Changing an antibody Fv against flagellar protein FlbD

The target is flagellar protein FlbD from Bacillaceae: MIKVRKLNGKEYYLNALYIESIESNPDTTLTLTNGKKLVVADDEKMLVHSVMNFYRQVNLLKVPQEEVLDSEK

The starting Fv, with heavy and light chains each numbered sequentially, is: VH: QVQLQQPGAELVRPGASVKLSCKASGYSFEFEIYNWFKQRPDQGLEWIGRIVAFDDDTHYNQKFKDKAILTVDRSSSTAYMQLSSLTSEDSAVYYCTRYDHDREDGQLKAYWGQGTSVTVSS VL: DVVMTQTPLSLPVSLGDQASISCRSSQTLLNSFGDTNLHWYLQKPGQSPKLLIYKVSNRASGVPDRFSGSGSGTDFTLKISRVEAEDLGVYFCSQNYSRPITFGGGTKLEIK

The predicted pose of the binder on its target:
């Protein structure tokens, strides 16, 4: 789970495994794997970092590791 | 396929309000983001704002923040724009839109309603 | 607001000609993901606008390959390699890099 913020300031948790794409248009717009679109107030670079950190945590819990996701630091 | 249905014309009086509809066909109405545009022949296209159908998150062009209110009715798959305190400057064609990526080729598709022509006359 | 300036305002052509339309933005449209948020639309008489090109050079679904886009920084060009009658209408560039979304004033492609 990653924490995201609506434009009205309310926070919620999102399962980052379901994020298909992130765009800036100019909103930070998420498209989920089921086609659902959401807008978040989070900066797009910060959101990508949060997703990458989630992938590292999920990988550690699942044992198989993919080092390619760790390059953004 | 996805279609956005708008009424063709609205004739309204100065000072009144009008609520313009944009009926979407398809299962994905509440998954989408709807944008609204105003077009006058001498002023081109202007972005009014957008609404996220899932959670009603809205954002407006500051020019229109006291003019337009965007809403959705998820049960009827319809996006709405209410225009208030109408003047002759509000006479225009108003479009609703959404975008999606085609699942087969990944290319962007844009869906535009046919537009509603609003005429404000005394 | 980002100002989008199109030239020419009117572009008379013969069928089969190449056409070229220019769009200039008042600032860069390159976002932090490396996309340039410049798009092109065609509006035929009596119709709503239709997306032709997104992010400078990508054709929208169903758009013929005689349409091409190019440019960088603040200067962008739409080209039509062989104008057909169905290509006539008003062309707009648009940016969604920054709020509010803004459009160029339009270029009318017409038969001379």
């Amino acid at each position: 789970m990653i924490k995201v913020r609506k434009l009205n300031g309310k926070e919620y948790y999102l399962n980052a495994l379901y994020i298909e794409s992130i765009e800036s248009n100019p909103d930070t717009t998420l498209t989920l794997t089921n086609g659902k679109k959401l807008v978040v107030a989070d900066d797009e670079k910060m959101l990508v970092h949060s997703v990458m950190n989630f992938y590292r945590q999920v990988n550690l819990l699942k044992v198989p590791q993919e080092e390619v996701l760790d390059s953004e630091k | 396929q996805v279609q956005l249905q708008q009424p063709g014309a609205e004739l309204v009086r100065p000072g009144a309000s009008v609520k313009l509809s944009c009926k979407a066909s398809g299962y994905s109405f509440e998954f989408e983001i709807y944008n609204w545009f105003k077009q006058r022949p001498d002023q081109g296209l202007e972005w009014i704002g957008r609404i996220v159908a899932f959670d009603d998150d809205t954002h407006y062009n500051q020019k229109f923040k006291d003019k337009a209110i965007l809403t959705v009715d998820r049960s009827s798959s319809t996006a709405y724009m209410q225009l208030s305190s109408l003047t002759s400057e509000d006479s225009a064609v108003y479009y609703c839109t959404r975008y999606d990526h085609d699942r087969e080729d990944g290319q962007l598709k844009a869906y535009w309603g046919q537009g509603t022509s609003v005429t404000v006359s005394s | 607001d980002v100002v989008m300036t199109q030239t020419p305002l009117s572009l008379p052509v013969s069928l089969g000609d190449q056409a070229s339309i220019s769009c200039r933005s008042s600032q860069t449209l390159l976002n932090s993901f490396g996309d340039t948020n410049l798009h092109w639309y065609l509006q035929k008489p009596g119709q709503s606008p239709k997306l032709l090109i997104y992010k400078v050079s990508n054709r929208a679904s169903g758009v013929p390959d005689r349409f091409s886009g190019s440019g960088s920084g603040t200067d962008f060009t739409l080209k039509i390699s062989r104008v057909e009658a169905e290509d006539l209408g008003v062309y707009f560039c648009s940016q969604n890099y920054s709020r509010p979304i803004t459009f160029g004033g339009g270029t009318k492609l017409e038969i001379k």

Every structure and binding effect here is a computer prediction, not a measurement.

Step 1 tries heavy F31->E, heavy E32->W and light N37->Y, for a large predicted loss. Originally, heavy F31 in CDR-H1 rests against target N34, G35 and K36 and makes a backbone hydrogen bond with target K37. Heavy E32 forms a salt bridge with that lysine, and light N37 hydrogen-bonds to the backbone of target S24. The variant cannot be placed reliably, perhaps because bulky aromatics replace two polar partners. The start remains the working design.

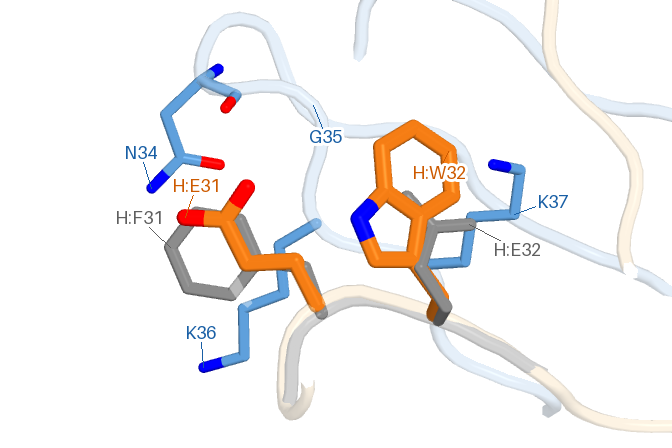
Heavy F31->E and E32->W overlaid on the starting pose near target N34 through K37, with old side chains gray, new ones orange and target residues blue. These views use one predicted model apiece and draw its polar contacts as dashes; the text goes by what most predictions agree on, which may be fewer bonds.

Step 2 makes heavy R50->L and heavy D57->M in CDR-H2, which is predicted to strengthen binding. The leucine gives up arginine's salt bridge with target D27 and its contact with target V39, though heavy H59 now hydrogen-bonds to D27. Where the aspartate touched target L7 and bonded to its backbone, the methionine lies along target K6, L7 and N8. That broader, greasier contact may outweigh the lost polar ones, including heavy D55's salt bridge with target K6. Both changes enter the working design.

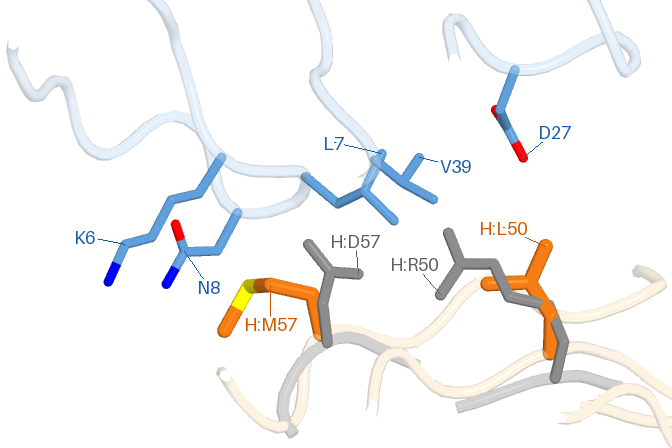
Heavy D57->M and R50->L with target K6, L7, N8, D27 and V39.

Step 3 combines heavy V52->I, heavy D55->N and light S32->N. The predicted loss is large, and no trustworthy pose emerges. In the working design, heavy V52 sits against target V39, heavy D55 only grazes target K6, and light S32 hydrogen-bonds to target E44 beside K45. Isoleucine might crowd the valine contact, but the cause is unresolved, and none of the changes stays.

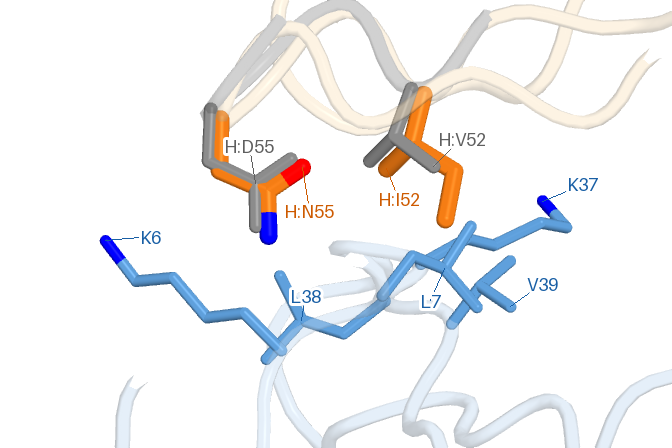
Heavy V52->I and D55->N overlaid on the earlier pose, near target K6, L7, K37, L38 and V39.

In step 4, heavy D55->H with light R99->Q is predicted to diminish binding sharply. Heavy D55 has little contact to lose, whereas light R99 in CDR-L3 forms a salt bridge with target D27. Neutral glutamine cannot replace that charge pairing, making it the likelier cause, although the variant's placement is too uncertain to check. The pair is dropped.

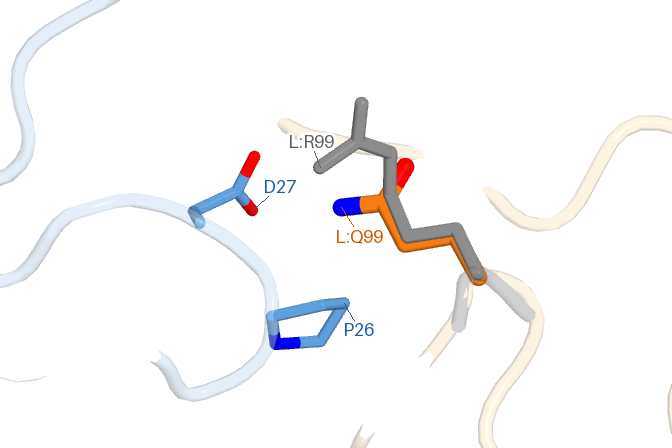
Light R99->Q overlaid on the earlier pose beside target P26 and D27.

Step 5 pairs heavy I33->E with light N31->M and is predicted to weaken binding greatly. Heavy I33 lies against target K37 and V39 on a strand, while light N31 just brushes target S24. Glutamate might seem suited to the lysine, but it also brings charge toward a hydrophobic valine. With no dependable pose, that explanation is tentative. The working design stands.

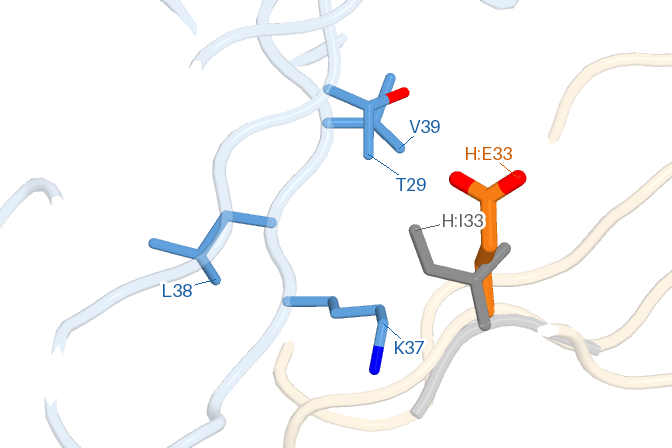
Heavy I33->E overlaid on the earlier pose near target T29, K37, L38 and V39.

Step 6 introduces heavy L50->Y and light S32->W, giving a predicted gain. The leucine hardly reached target D27, but tyrosine hydrogen-bonds to it and touches target L7 and V39, so its ring and hydroxyl seem well matched to this mixed surface. In CDR-L1, tryptophan trades serine's hydrogen bond for a broad contact with E44, K45 and V48 on the target's helix. Either could account for the gain, and both are carried forward.

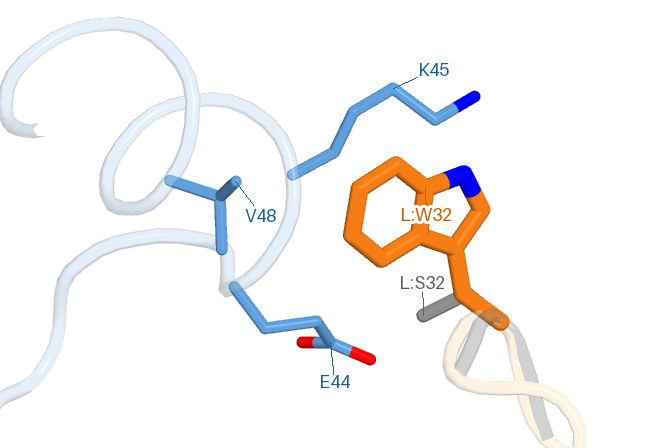
Light S32->W with target E44, K45 and V48.

Step 7 tests heavy Y99->P and light F33->P, and the result is a large predicted loss. Heavy 99 in CDR-H3 only skims target K37 with either residue. Light F33 had touched target I22, E23, S24, E44 and V48, whereas proline makes no consistent contact. Light N31 and W32 find new hydrogen bonds to the helix, but W32 leaves target V48. Proline's rigid backbone may distort these loops, and neither change is kept.

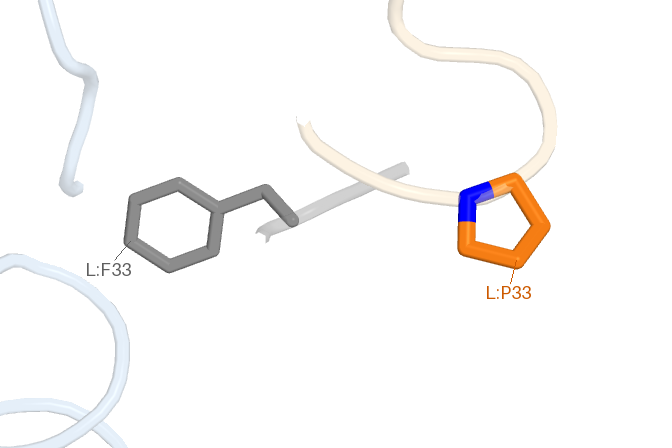
Light F33->P, with the earlier binder overlaid on the new pose.

In step 8, heavy F31->V and heavy F54->I are predicted to weaken binding substantially. Both positions still touch target K36, but the valine loses target N34, G35 and the backbone hydrogen bond with K37, and the isoleucine loses target L38. These smaller, beta-branched residues apparently fit the strand less well. Both phenylalanines stay in the working design.

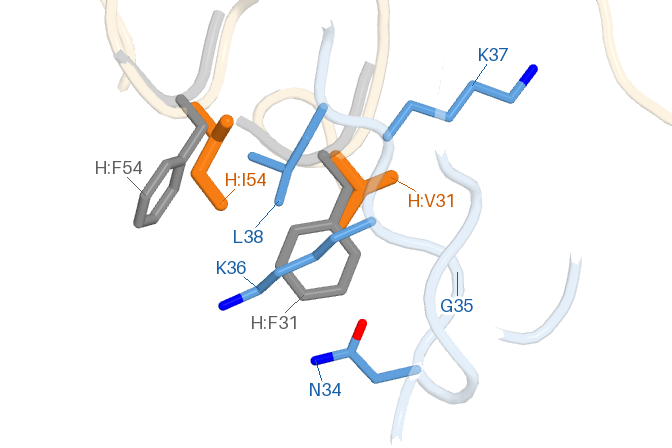
Heavy F31->V and F54->I with target N34 through L38.

Step 9 brings together heavy I33->L, light F33->V and light R99->Q, for another large predicted loss. The changes reshape the side chain against target K37, shrink the one spanning target I22 to S24 and the helix, and remove the charge that pairs with target D27. The modelled complex is unreliable, so their effects cannot be separated, though light R99->Q also featured in step 4. All are discarded.

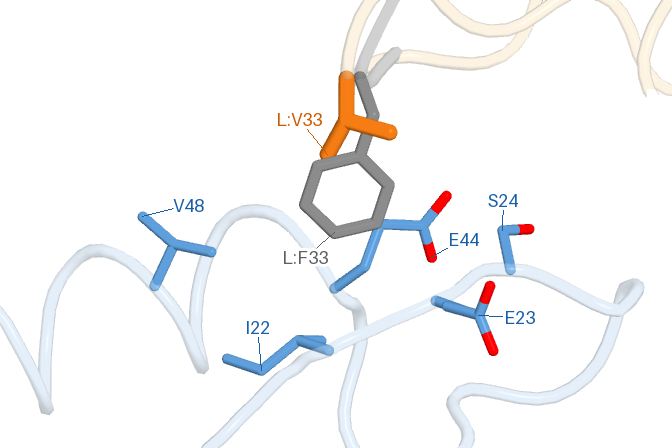
Light F33->V overlaid on the earlier pose near target I22, E23, S24, E44 and V48.

Step 10 makes heavy F31->Y, heavy Y50->R and light N96->S, which is predicted to diminish binding greatly. Heavy Y31 keeps the backbone bond with target K37 but loses target N34. Heavy R50 forms a salt bridge with target D27 and bonds to the backbone of target N25, yet gives up target L7 and V39. Light S96 still hydrogen-bonds to N25 but no longer nestles against it. The new polar bonds may not repay the lost packing, and the working design is unchanged.

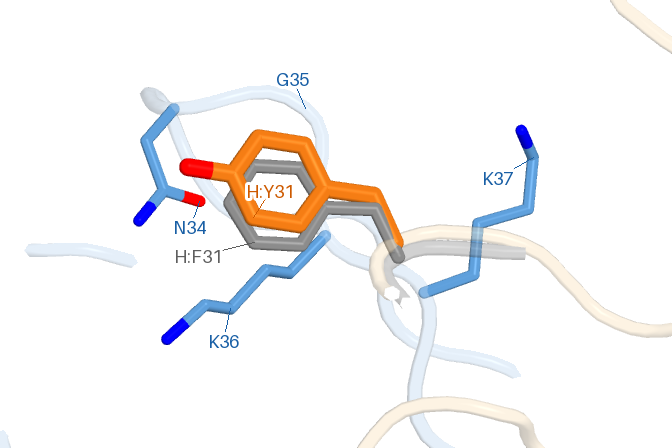
Heavy F31->Y with target N34 through K37.

With heavy M57->F and heavy D100->L, step 11 yields a large predicted loss. Phenylalanine keeps target L7 and N8 but loses K6, which pairs with heavy D55 again, and heavy Y50 slips off L7. The leucine in CDR-H3 gives up aspartate's salt bridge with target K37 and scarcely reaches it. A rigid ring may follow the target's loop less well than methionine, and leucine may suit the lysine's surroundings poorly. Neither is retained.

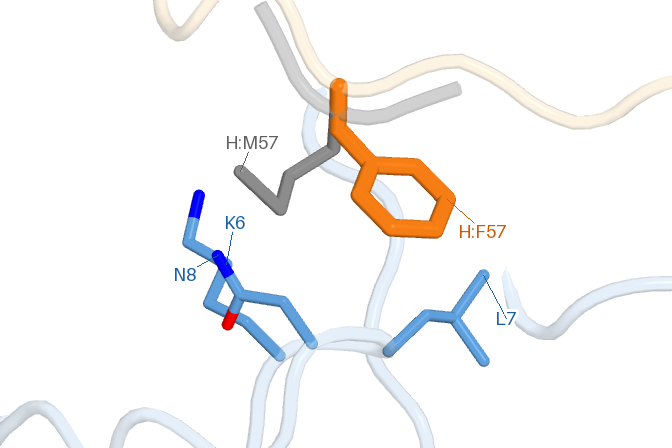
Heavy M57->F with target K6, L7 and N8.

Step 12 tries heavy Y50->D and light Y97->V. Binding is predicted to weaken greatly, and the variant finds no convincing pose. Light Y97 only grazed target P26, so suspicion falls on heavy 50, where aspartate removes the ring touching target L7 and V39 and puts a negative charge near target D27. Both tyrosines remain.

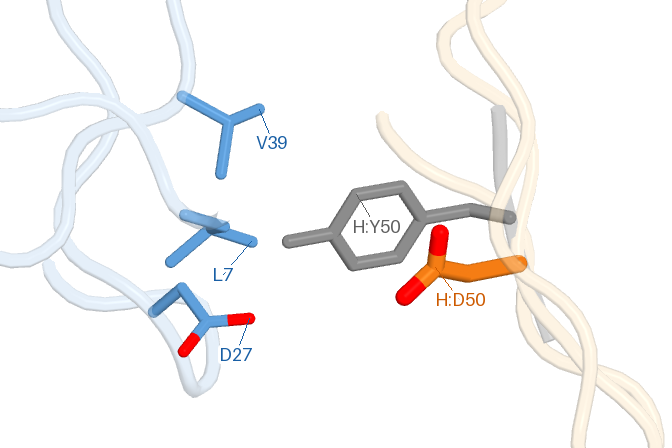
Heavy Y50->D overlaid on the earlier pose near target L7, D27 and V39.

Step 13 combines heavy F31->N, heavy D100->E and light F33->D, and is predicted to boost binding. Heavy N31 loses target N34 but preserves G35, K36 and the backbone bond with K37. Heavy E100 barely reaches K37, so that salt bridge goes. Light D33 retains only target E44 from phenylalanine's broad footprint, placing like charges together. These contacts do not explain the gain, but they suggest that neither phenylalanine nor the heavy D100 salt bridge is indispensable. All three changes join the working design.

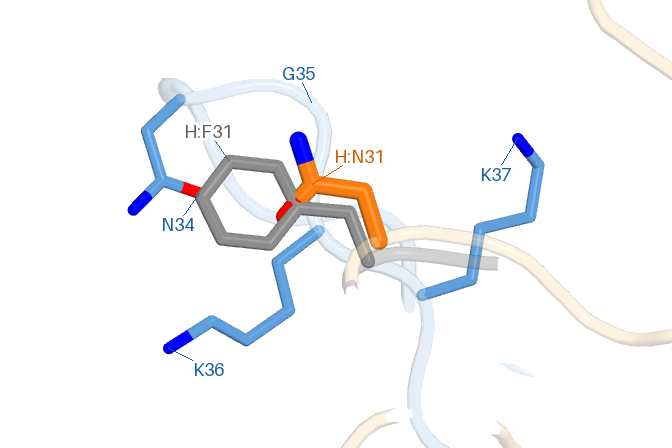
Heavy F31->N with target N34 through K37.

In step 14, heavy Y99->R and light S98->P give a large predicted loss. In the current working design, heavy Y99 hydrogen-bonds to target N25, leans on target K37 and makes a backbone-mediated bond to it. Arginine keeps only that last bond and may be unwelcome near a lysine. Proline loses serine's faint contact with target P26, and light N96 and D33 lose packing, despite new contacts elsewhere. The pair is set aside.

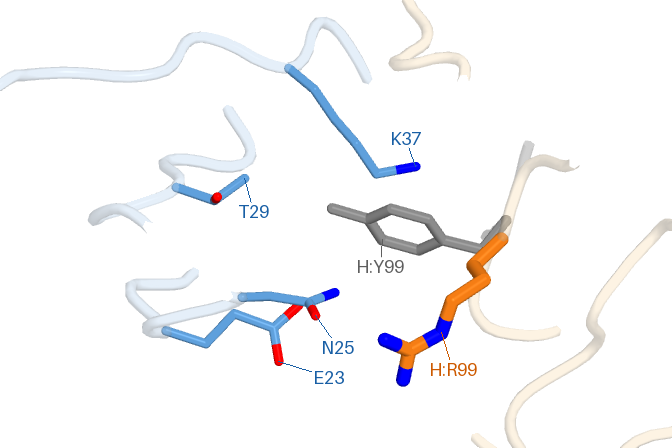
Heavy Y99->R with target E23, N25, T29 and K37.

Step 15 makes heavy Y50->L and heavy Y99->T, which is predicted to diminish binding. Leucine loses target L7, V39 and the hydrogen bond to D27, while threonine keeps only the backbone-mediated bond to target K37. Heavy I33 and H59 pick up contact with target V39 and D27, respectively, but apparently cannot make up for the tyrosines' reach. The working design keeps both rings.

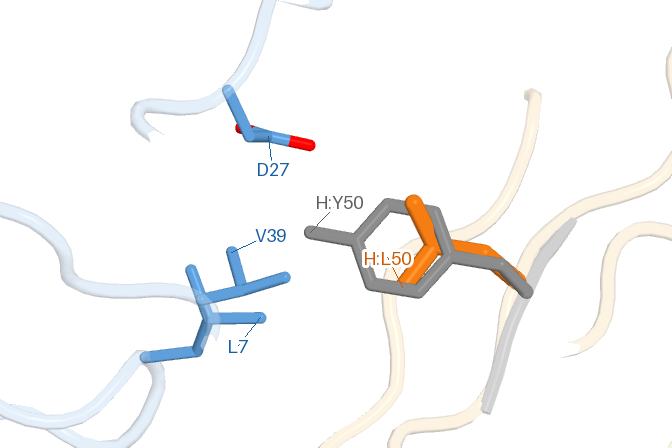
Heavy Y50->L with target L7, D27 and V39.

Step 16 pairs light N31->T with light R99->G, for a predicted loss. Threonine gives up a marginal contact with target S24. Glycine, having no side chain, loses the salt bridge with target D27 and most of the contact with P26, which probably matters more. Farther away, light K55 loses its salt bridge with target E23, and heavy M57 leaves target L7. Neither change is adopted.

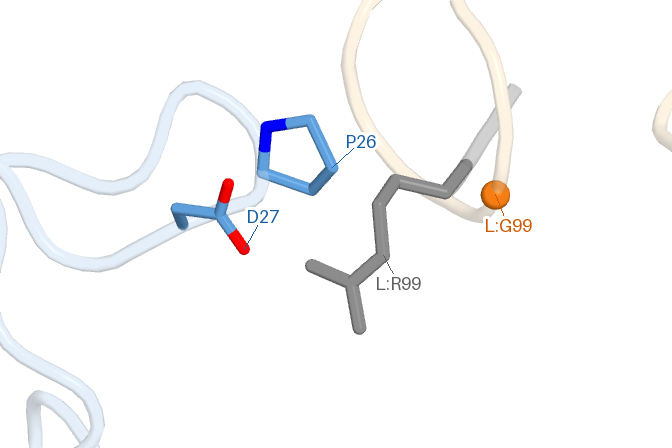
Light R99->G with target P26 and D27.

In step 17, heavy Y50->M and light D33->H are predicted to weaken binding. Histidine replaces the like-charge contact with a hydrogen bond to target E44, which looks favorable. Methionine, however, keeps only target V39 and cannot supply tyrosine's hydrogen bond to D27. That may be the greater cost, even with heavy H59 moving against target L7 and D27. Both changes are dropped.

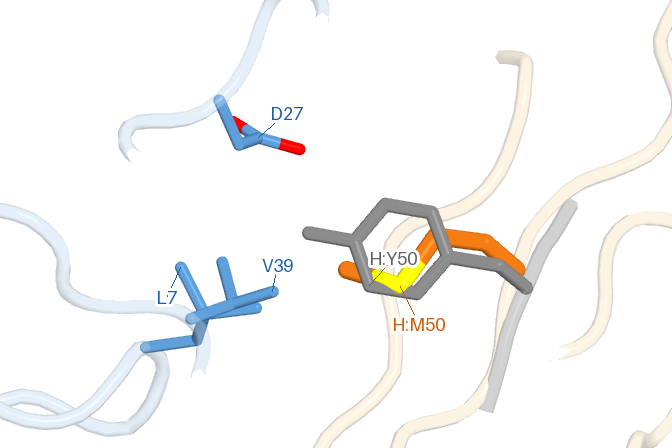
Heavy Y50->M with target L7, D27 and V39.

The best design overall comes from step 13, with a confidently modelled interface and a large predicted gain over the start. It carries heavy F31->N, R50->Y, D57->M and D100->E, plus light S32->W and F33->D.

Its sequence is: VH: QVQLQQPGAELVRPGASVKLSCKASGYSFENEIYNWFKQRPDQGLEWIGYIVAFDDMTHYNQKFKDKAILTVDRSSSTAYMQLSSLTSEDSAVYYCTRYEHDREDGQLKAYWGQGTSVTVSS VL: DVVMTQTPLSLPVSLGDQASISCRSSQTLLNWDGDTNLHWYLQKPGQSPKLLIYKVSNRASGVPDRFSGSGSGTDFTLKISRVEAEDLGVYFCSQNYSRPITFGGGTKLEIK

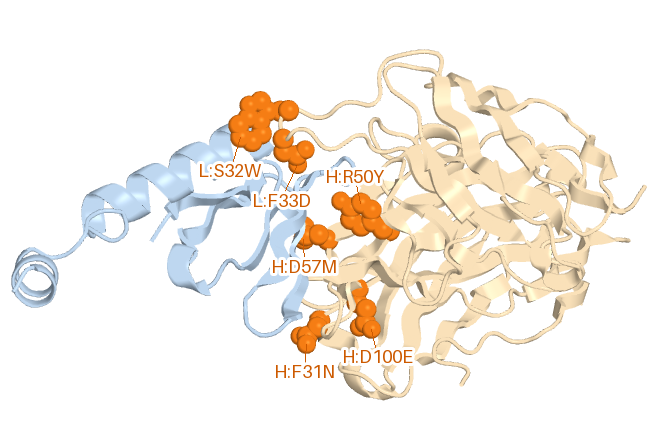
The whole final complex, with the target pale blue, the binder pale orange and side chains that differ from the start as orange spheres.

Since the changes came in groups, preferences at single positions are inferences. Around target D27, the predictions favor tyrosine at heavy 50, which offers a hydrogen bond while covering target L7 and V39, supported by heavy H59 and a positive arginine at light 99. Every variant that gives up that tyrosine or that arginine is predicted to weaken binding. They also favor flexible methionine at heavy 57 along target K6 to N8, and broad tryptophan at light 32 against the helix.

Along the target strand from G35 to V39, the favored pattern is a residue at heavy 31 that preserves the backbone bond with K37, an acid at heavy 32, hydrophobic heavy I33, V52 and F54, and tyrosine at heavy 99 spanning target K37 and N25. Light N37, N96 and K55 supply polar partners for target S24, N25 and E23, while the preferences at light 33 and heavy 100 remain unclear. The predictions argue against acids at heavy 33 or 50, prolines at the CDR positions tried, and trading broad packing for an extra salt bridge.